# Nanobody mutations at an interface with 3-oxoadipate enol-lactonase

The target was bacterial 3-oxoadipate enol-lactonase.

Target sequence: MPSEAYDRGLALRKEVLGADYVERSFANADDFSRPMQELSTEYCWGNIWSREGLSRRDRSLLNIGMISALNRPHELKLHVKAALSNGLTREEIREAILQVAIYCGVPAGLDSTRIAREAFAEVDAAA

Starting nanobody, numbered sequentially along the chain: EVQLVESGGGLVQAGGSLGLSCSASGLTLSDYWNGWYRQAPGKQREFVARIYPAGNTYYADTVKGRFTISRDNAKNTVYLQMNSLKPEDTAVYYCSSLQIATPPYWGQGTLVTVSS

Computed backbone of the complex, before any changes:
Amino acid sequence: MPSEAYDRGLALRKEVLGADYVERSFANADDFSRPMQELSTEYCWGNIWSREGLSRRDRSLLNIGMISALNRPHELKLHVKAALSNGLTREEIREAILQVAIYCGVPAGLDSTRIAREAFAEVDAAA
Amino acid sequence: EVQLVESGGGLVQAGGSLGLSCSASGLTLSDYWNGWYRQAPGKQREFVARIYPAGNTYYADTVKGRFTISRDNAKNTVYLQMNSLKPEDTAVYYCSSLQIATPPYWGQGTLVTVSS
């Protein structure tokens, strides 16, 4: 039986990333990948994203900074799109990446700029 | 089955106004990124406006200040209010709905003609 945190996390993950995306992630999961999907849903979304202490907007901004610094391009593209859904403007995302360039290195900022531009182009093309 | 149905297109004089609607069935629009795109004859489809689940909006530079996107969640409908229309706004207007990393749903389109 799923926990209360799991159920809360699943609902929140769908609100932030989109129900179709989350449902496909679980539909595509196998015995190897499902535990990571379940862990992310319960702990990341159910236990942390659900907390009142920072807004979803602020959590998205923080995530862009951390993911950019860790050089995780697939996760960065996903979270740039999620940040738009949570109310960040493209200009605010640019400013966050500039902050990363100064504190984490210009190459990290350049790569994150490219990835964010790819995310914007994808959503504008509706492809 | 998901359907997006646009309405409200027609002929309007330059400087005029026109309101477009997009009614959805088979999905809840407020869970999706909802957008308007347009395609003029011989040109590629271009982005016009988008409204996100949180209600924030984004516009192409060519329409900022003239067009307004909005959503009525109770009616499951997205709107595009077009003011100060120009002949270059003549196009087939398409409603779209998508989520992160998924293919969009498209309507069939509604023709807007702006006469000089």

All structures and binding effects here were computed rather than measured, and remain predictions however reasonable they look.

## The CDR loops and their target partners

Trial 1 made Y52G/A101L in the starting nanobody, and computed binding went down sharply. Binder Tyr52 had rested against target Leu84 and Ser85, while binder Ala101 had touched target Tyr21 and hydrogen-bonded through its backbone to target Arg24. The variant could not be placed reliably. Removing the aromatic ring plausibly left a gap, although the larger leucine may also have contributed.

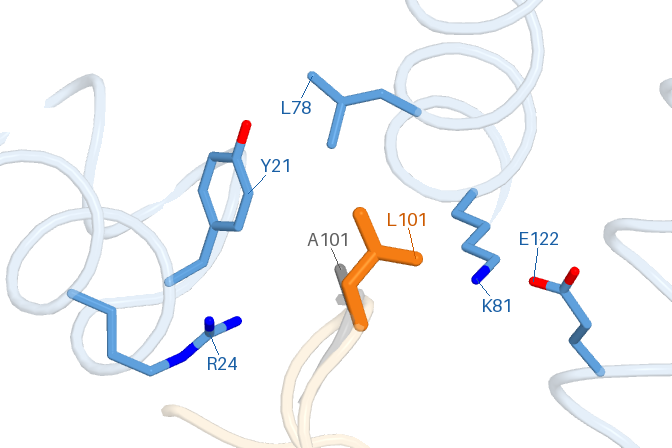
A101L overlaid on the earlier pose, with the old side chain in gray, the new one in orange, and target Tyr21, Arg24, Leu78, Lys81 and Glu122 in blue. Dashes in these pictures mark polar contacts in a single prediction; the text follows the consensus of the predictions, so the two can differ.

In trial 2, Y58W/P104M was predicted to be highly deleterious. Binder Tyr58 had lain against target Arg90, and binder Pro104 against target Ala126. Both replacements were bulkier, and losing proline may have loosened CDR3, but no dependable arrangement of the complex emerged to show which change mattered.

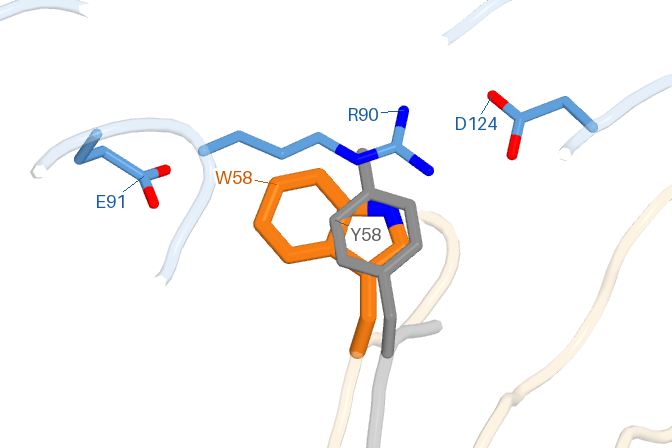
Y58W beside target Arg90, Glu91 and Asp124.

With R50Q/T102D in trial 3, the modelled interaction became much weaker. Binder Arg50 had formed a salt bridge with target Asp124 and a hydrogen bond to the backbone of target Val123. Binder Thr102 had contacted target Asp20. The variant's position was uncertain, but charge offered an explanation: glutamine could not keep the salt bridge, and the new aspartate would have faced another acid.

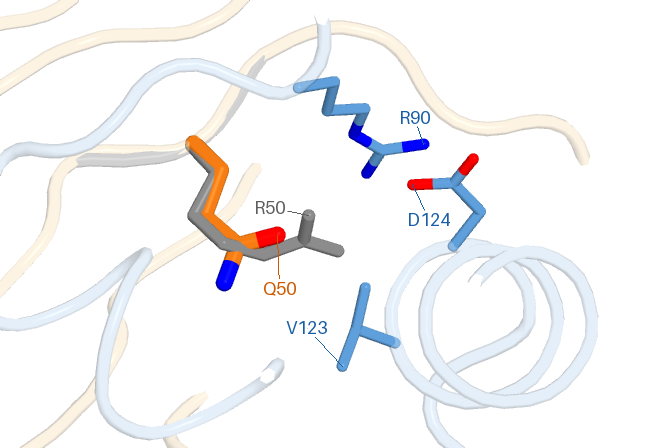
R50Q superimposed on the earlier pose, with target Arg90, Val123 and Asp124.

Trial 4, W33Q/N56T, was predicted to be severely damaging. Binder Trp33 in CDR1 had contacted target Lys81 and Val123 and hydrogen-bonded to target Ser85. Binder Asn56 in CDR2 had bonded to the backbone of target Leu84 and touched target Gly87. No credible binding mode was found. Glutamine lacked the broad indole surface, and threonine may have been too short to replace the asparagine amide.

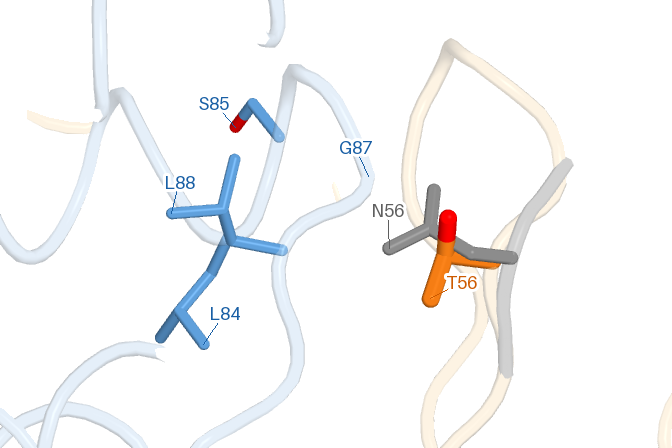
N56T laid onto the earlier pose, near target Leu84, Ser85, Gly87 and Leu88.

Trial 5 introduced I100D/P104F into CDR3, and computed binding fell steeply. Binder Ile100 had nestled among target Leu17, Lys81 and Ala82, with binder Pro104 against target Ala126. The new contacts could not be assigned with confidence. Burying a carboxylate where a hydrocarbon had fitted was a likely cost, though its effect was not separated from that of the phenylalanine.

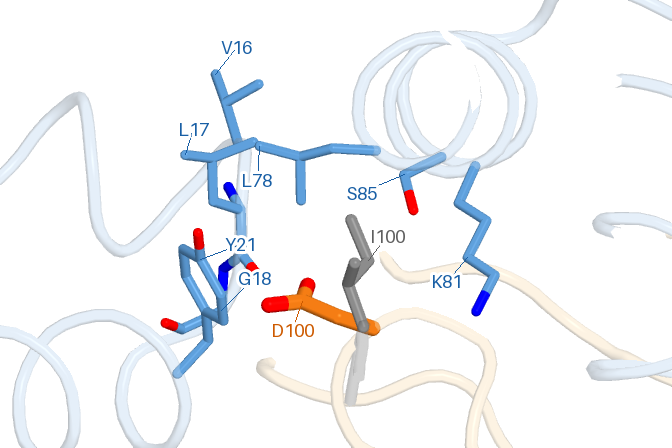
I100D overlaid on the earlier pose, among target residues including Val16, Leu17, Leu78 and Lys81.

R50Y/Q99R, in trial 6, made the modelled interaction far weaker. Tyrosine removed the charge with which binder Arg50 had paired with target Asp124. Binder Gln99 had hydrogen-bonded to the backbone of target Ala19 and Asp20, a geometry that the longer arginine might not have matched. Both explanations remained inferences, since the variant had no well-defined placement.

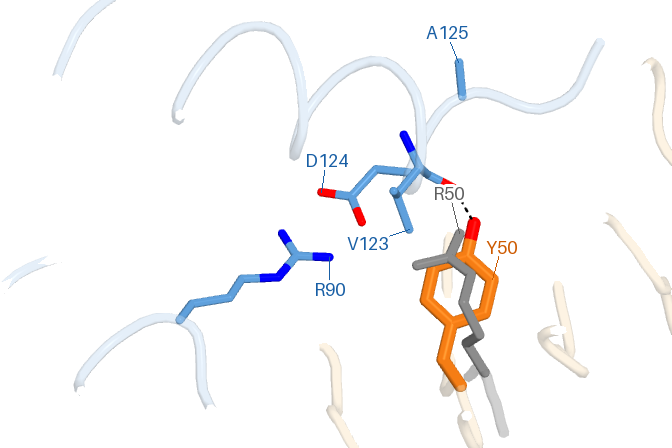
R50Y with target Arg90, Val123, Asp124 and Ala125.

## CDR3 and the two ends of the target chain

Trial 7 applied T102S/P104A, still to the starting sequence, and was predicted to be beneficial. Where binder Thr102 had leaned on target Asp20, Ser102 hydrogen-bonded to target Arg24. Binder Ala104 only grazed target Ala126, the proline's former partner, which binder Leu98 now contacted. Binder Tyr32 lost its hydrogen bond to target Asp20, and binder Phe47 and Ala101 lost contact with target Asp124 and Tyr21, respectively. The smaller residues may have let CDR3 settle differently, though neither could be credited alone. This variant became the working design.

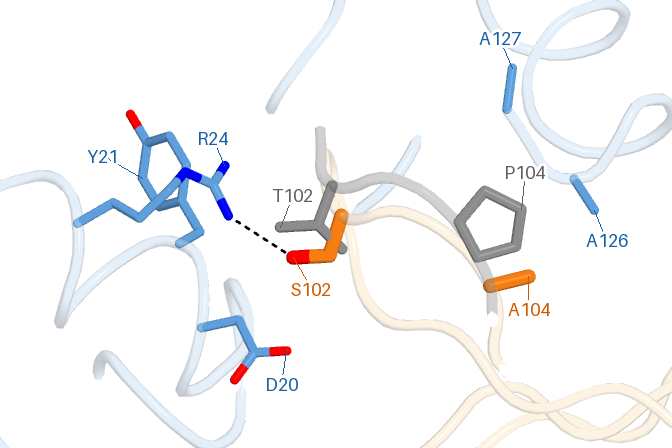
T102S/P104A with target Asp20, Tyr21, Arg24, Ala126 and Ala127.

Trial 8 added L98R alone, and computed binding went up. Binder Leu98 had touched target Ala126, whereas Arg98 lay near target Lys81, a like-charge pairing that did not explain the gain. Elsewhere, binder framework residue Arg45 took up contact with target Ala126, and binder Ala101 returned to target Tyr21, so the benefit may have been indirect. The mutation was carried forward.

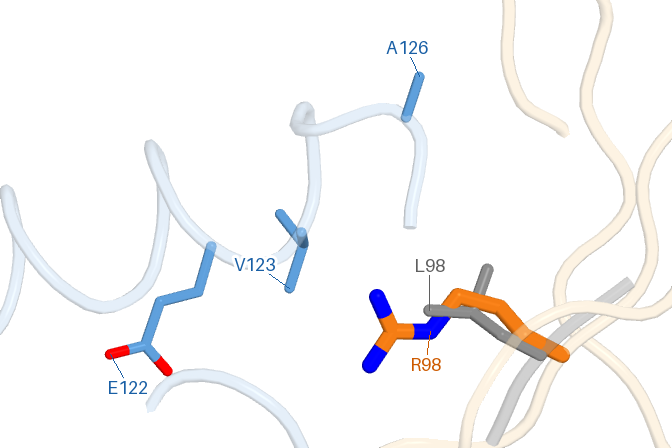
L98R alongside target Glu122, Val123 and Ala126.

## The target surface from Lys81 to Arg90

In trial 9, Y52L was predicted to be strongly deleterious. Binder Tyr52 had covered target Leu84 and Ser85, and with leucine there the nanobody had no trustworthy placement. This single mutation suggested that hydrophobic character was not enough, and that the site favored the reach or flat face of a ring. That reading also fitted the glycine variant in trial 1.

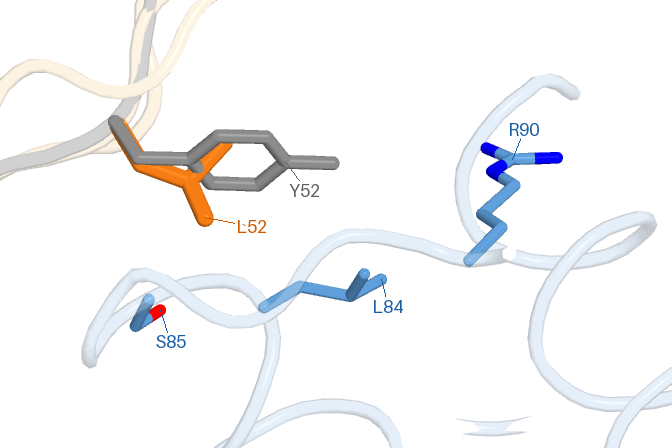
Y52L superimposed on the earlier pose, with target Leu84, Ser85 and Arg90.

Trial 10 combined W33Q/S102N, and the modelled interaction got much weaker. Binder Gln33 kept the hydrogen bond to target Ser85 but lost the tryptophan's packing against target Lys81, Ser85 and Val123. Binder Ser102 by then rested against target Asp20, and Asn102 kept that contact while adding a hydrogen bond to it. Polar bonds apparently could not make up for the missing aromatic surface, although W33Q was not tested alone.

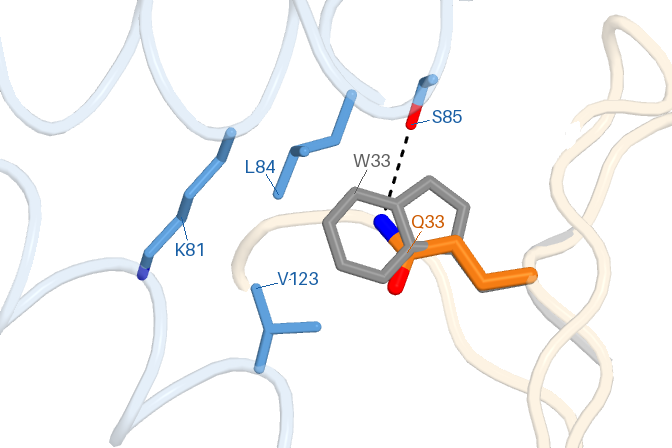
W33Q facing target Lys81, Leu84, Ser85 and Val123.

I100N, in trial 11, lowered computed binding. Binder Asn100 still touched target Leu17 and Lys81 and gained a hydrogen bond to the backbone of target Val16, but it lost the isoleucine's contact with target Ala82. Neighboring binder Gln99 also lost its bond to the backbone of target Asp20. Consistent with the aspartate variant, this site seemed to prefer a nonpolar side chain even when a polar one found a partner.

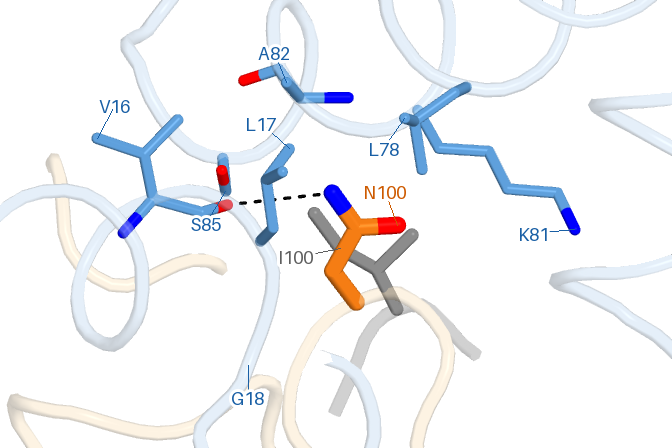
I100N among target residues including Val16, Leu17, Lys81 and Ala82.

Trial 12, L29V/Y58H, was predicted to be advantageous. Binder position 29 in CDR1 made no persistent target contact as either leucine or valine. Binder His58 lay against target Arg90 as the tyrosine had, and binder Asn56 gained a hydrogen bond to the backbone of target Leu88. A smaller ring may have helped CDR2 seat itself, but an indirect contribution from valine was also possible. Both mutations joined the working design.

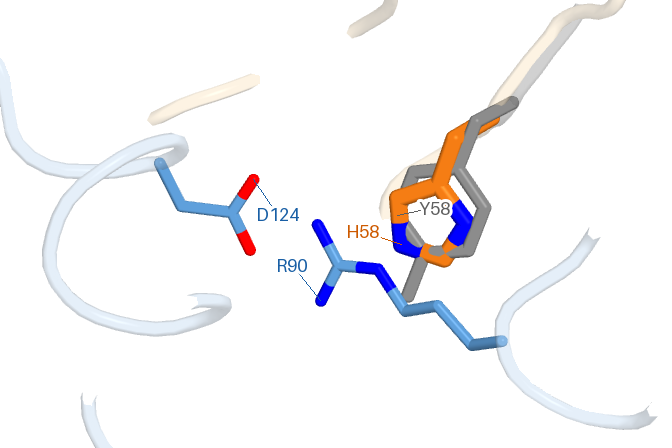
Y58H next to target Arg90 and Asp124.

## Around the target's C-terminal segment

Trial 13 made R98L/A101M, and the modelled interaction weakened. Binder Arg98 had only brushed target Glu122 and Val123. The restored leucine contacted target Ala126, while binder Arg45 lost that contact, reversing the exchange seen in trial 8. Binder Met101 preserved the alanine's interactions with target Tyr21 and Arg24 and also reached target Lys81. The reversion could have accounted for the decline, leaving the methionine's own effect unclear.

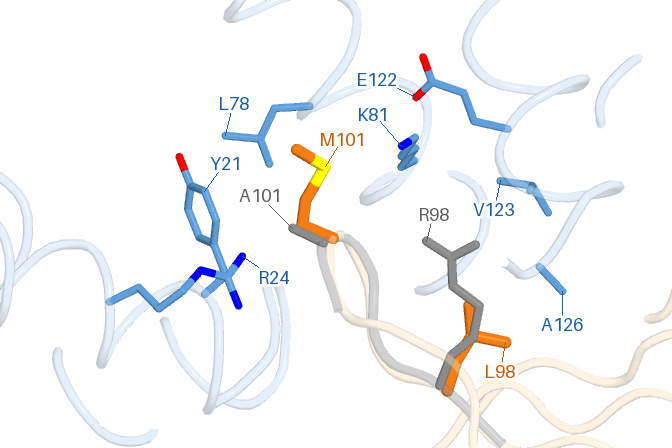
R98L/A101M with target residues including Tyr21, Arg24, Lys81, Glu122 and Ala126.

In trial 14, Y52F/A104L was predicted to be roughly neutral. Binder Phe52 stayed against target Leu84 and Ser85 and added target Val123. Binder Leu104 reached target Ala126, where alanine had made no lasting contact. Binder Arg98 gained a hydrogen bond to the backbone of target Glu122, binder Tyr37 lost its bond to target Val123, and binder Arg50 was no longer near the like charge of target Arg90. The hydroxyl at binder position 52 appeared dispensable, unless the mutations offset each other. The working design stayed unchanged.

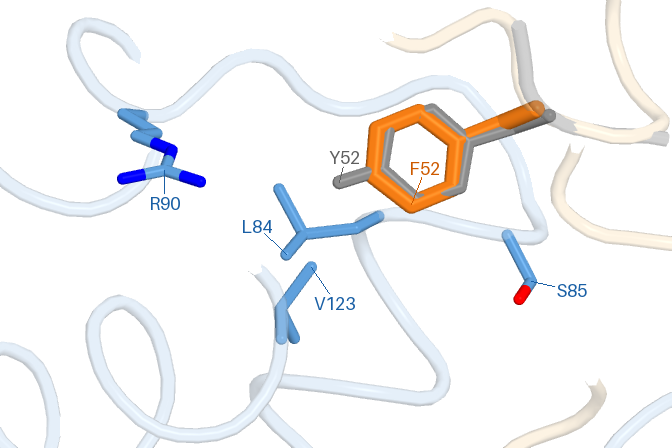
Y52F with target Leu84, Ser85, Arg90 and Val123.

With R98I in trial 15, computed binding dropped substantially. Binder Ile98 exchanged the arginine's glancing contact with target Glu122 and Val123 for packing against target Ala126, and binder Arg45 again lost its contact there. Both aliphatic residues tried at this position thus seemed to compete with that framework contact. The contacts did not explain why the penalty for isoleucine was so large.

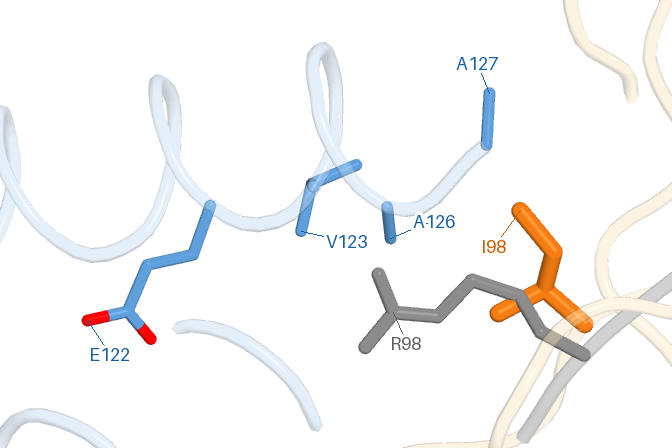
R98I near target Glu122, Val123, Ala126 and Ala127.

Trial 16, W33I/R50L, was predicted to be very damaging. Binder Ile33 scarcely reached target Ser85, giving up the tryptophan's packing and hydrogen bond. Binder Leu50 still touched target Val123, but lost the arginine's bond to that backbone and its salt bridge with target Asp124. Binder Tyr52 gained interactions with target Arg90 and Val123, and binder Arg98 bonded to the backbone of target Glu122, apparently without compensating. Neither mutation was kept.

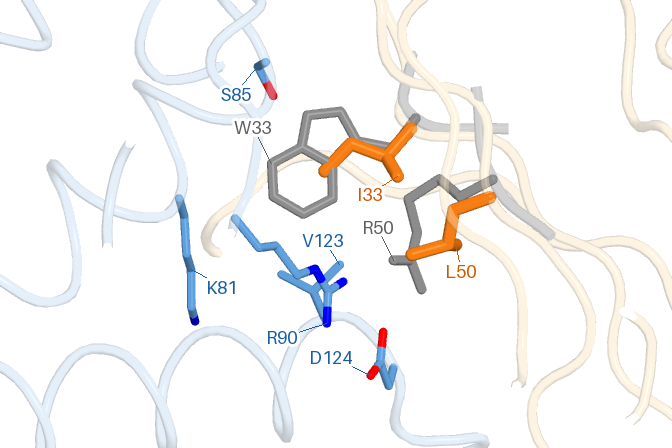
W33I/R50L with target Lys81, Ser85, Arg90, Val123 and Asp124.

## The interface as a whole

The best design was the working design from trial 12, carrying L29V/Y58H/L98R/T102S/P104A. Its computed binding was far stronger than that of the starting nanobody, and its interface was predicted with moderate confidence.

Final sequence: EVQLVESGGGLVQAGGSLGLSCSASGLTVSDYWNGWYRQAPGKQREFVARIYPAGNTHYADTVKGRFTISRDNAKNTVYLQMNSLKPEDTAVYYCSSRQIASPAYWGQGTLVTVSS

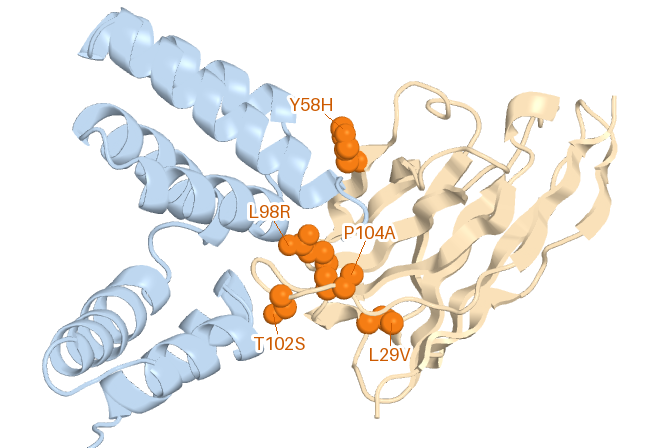
The final complex, with the target in pale blue, the binder in pale orange, and side chains that differ from the start as orange spheres.

The predictions favored aromatic surfaces over the target helix around Ser85: tryptophan at binder position 33, and tyrosine or perhaps phenylalanine at 52. They also favored nonpolar binder Ile100 against target Leu17, Lys81 and Ala82. Binder Arg50 supplied a positive partner for target Asp124, and binder Asn56 and Gln99 bonded to target backbone, although these three were changed only in paired mutations. Binder framework residues Tyr37, Arg45, Phe47 and Trp106 met the target's C-terminal segment.

Around this core, the predictions preferred arginine to leucine or isoleucine at binder position 98. Binder Ser102 with Ala104, and Val29 with His58, were supported as pairs. The changes to avoid in the binder, by these predictions, were removing the rings at 33 or 52, neutralizing 50, and placing a polar or acidic residue at 100, even where the replacement offered a new hydrogen bond.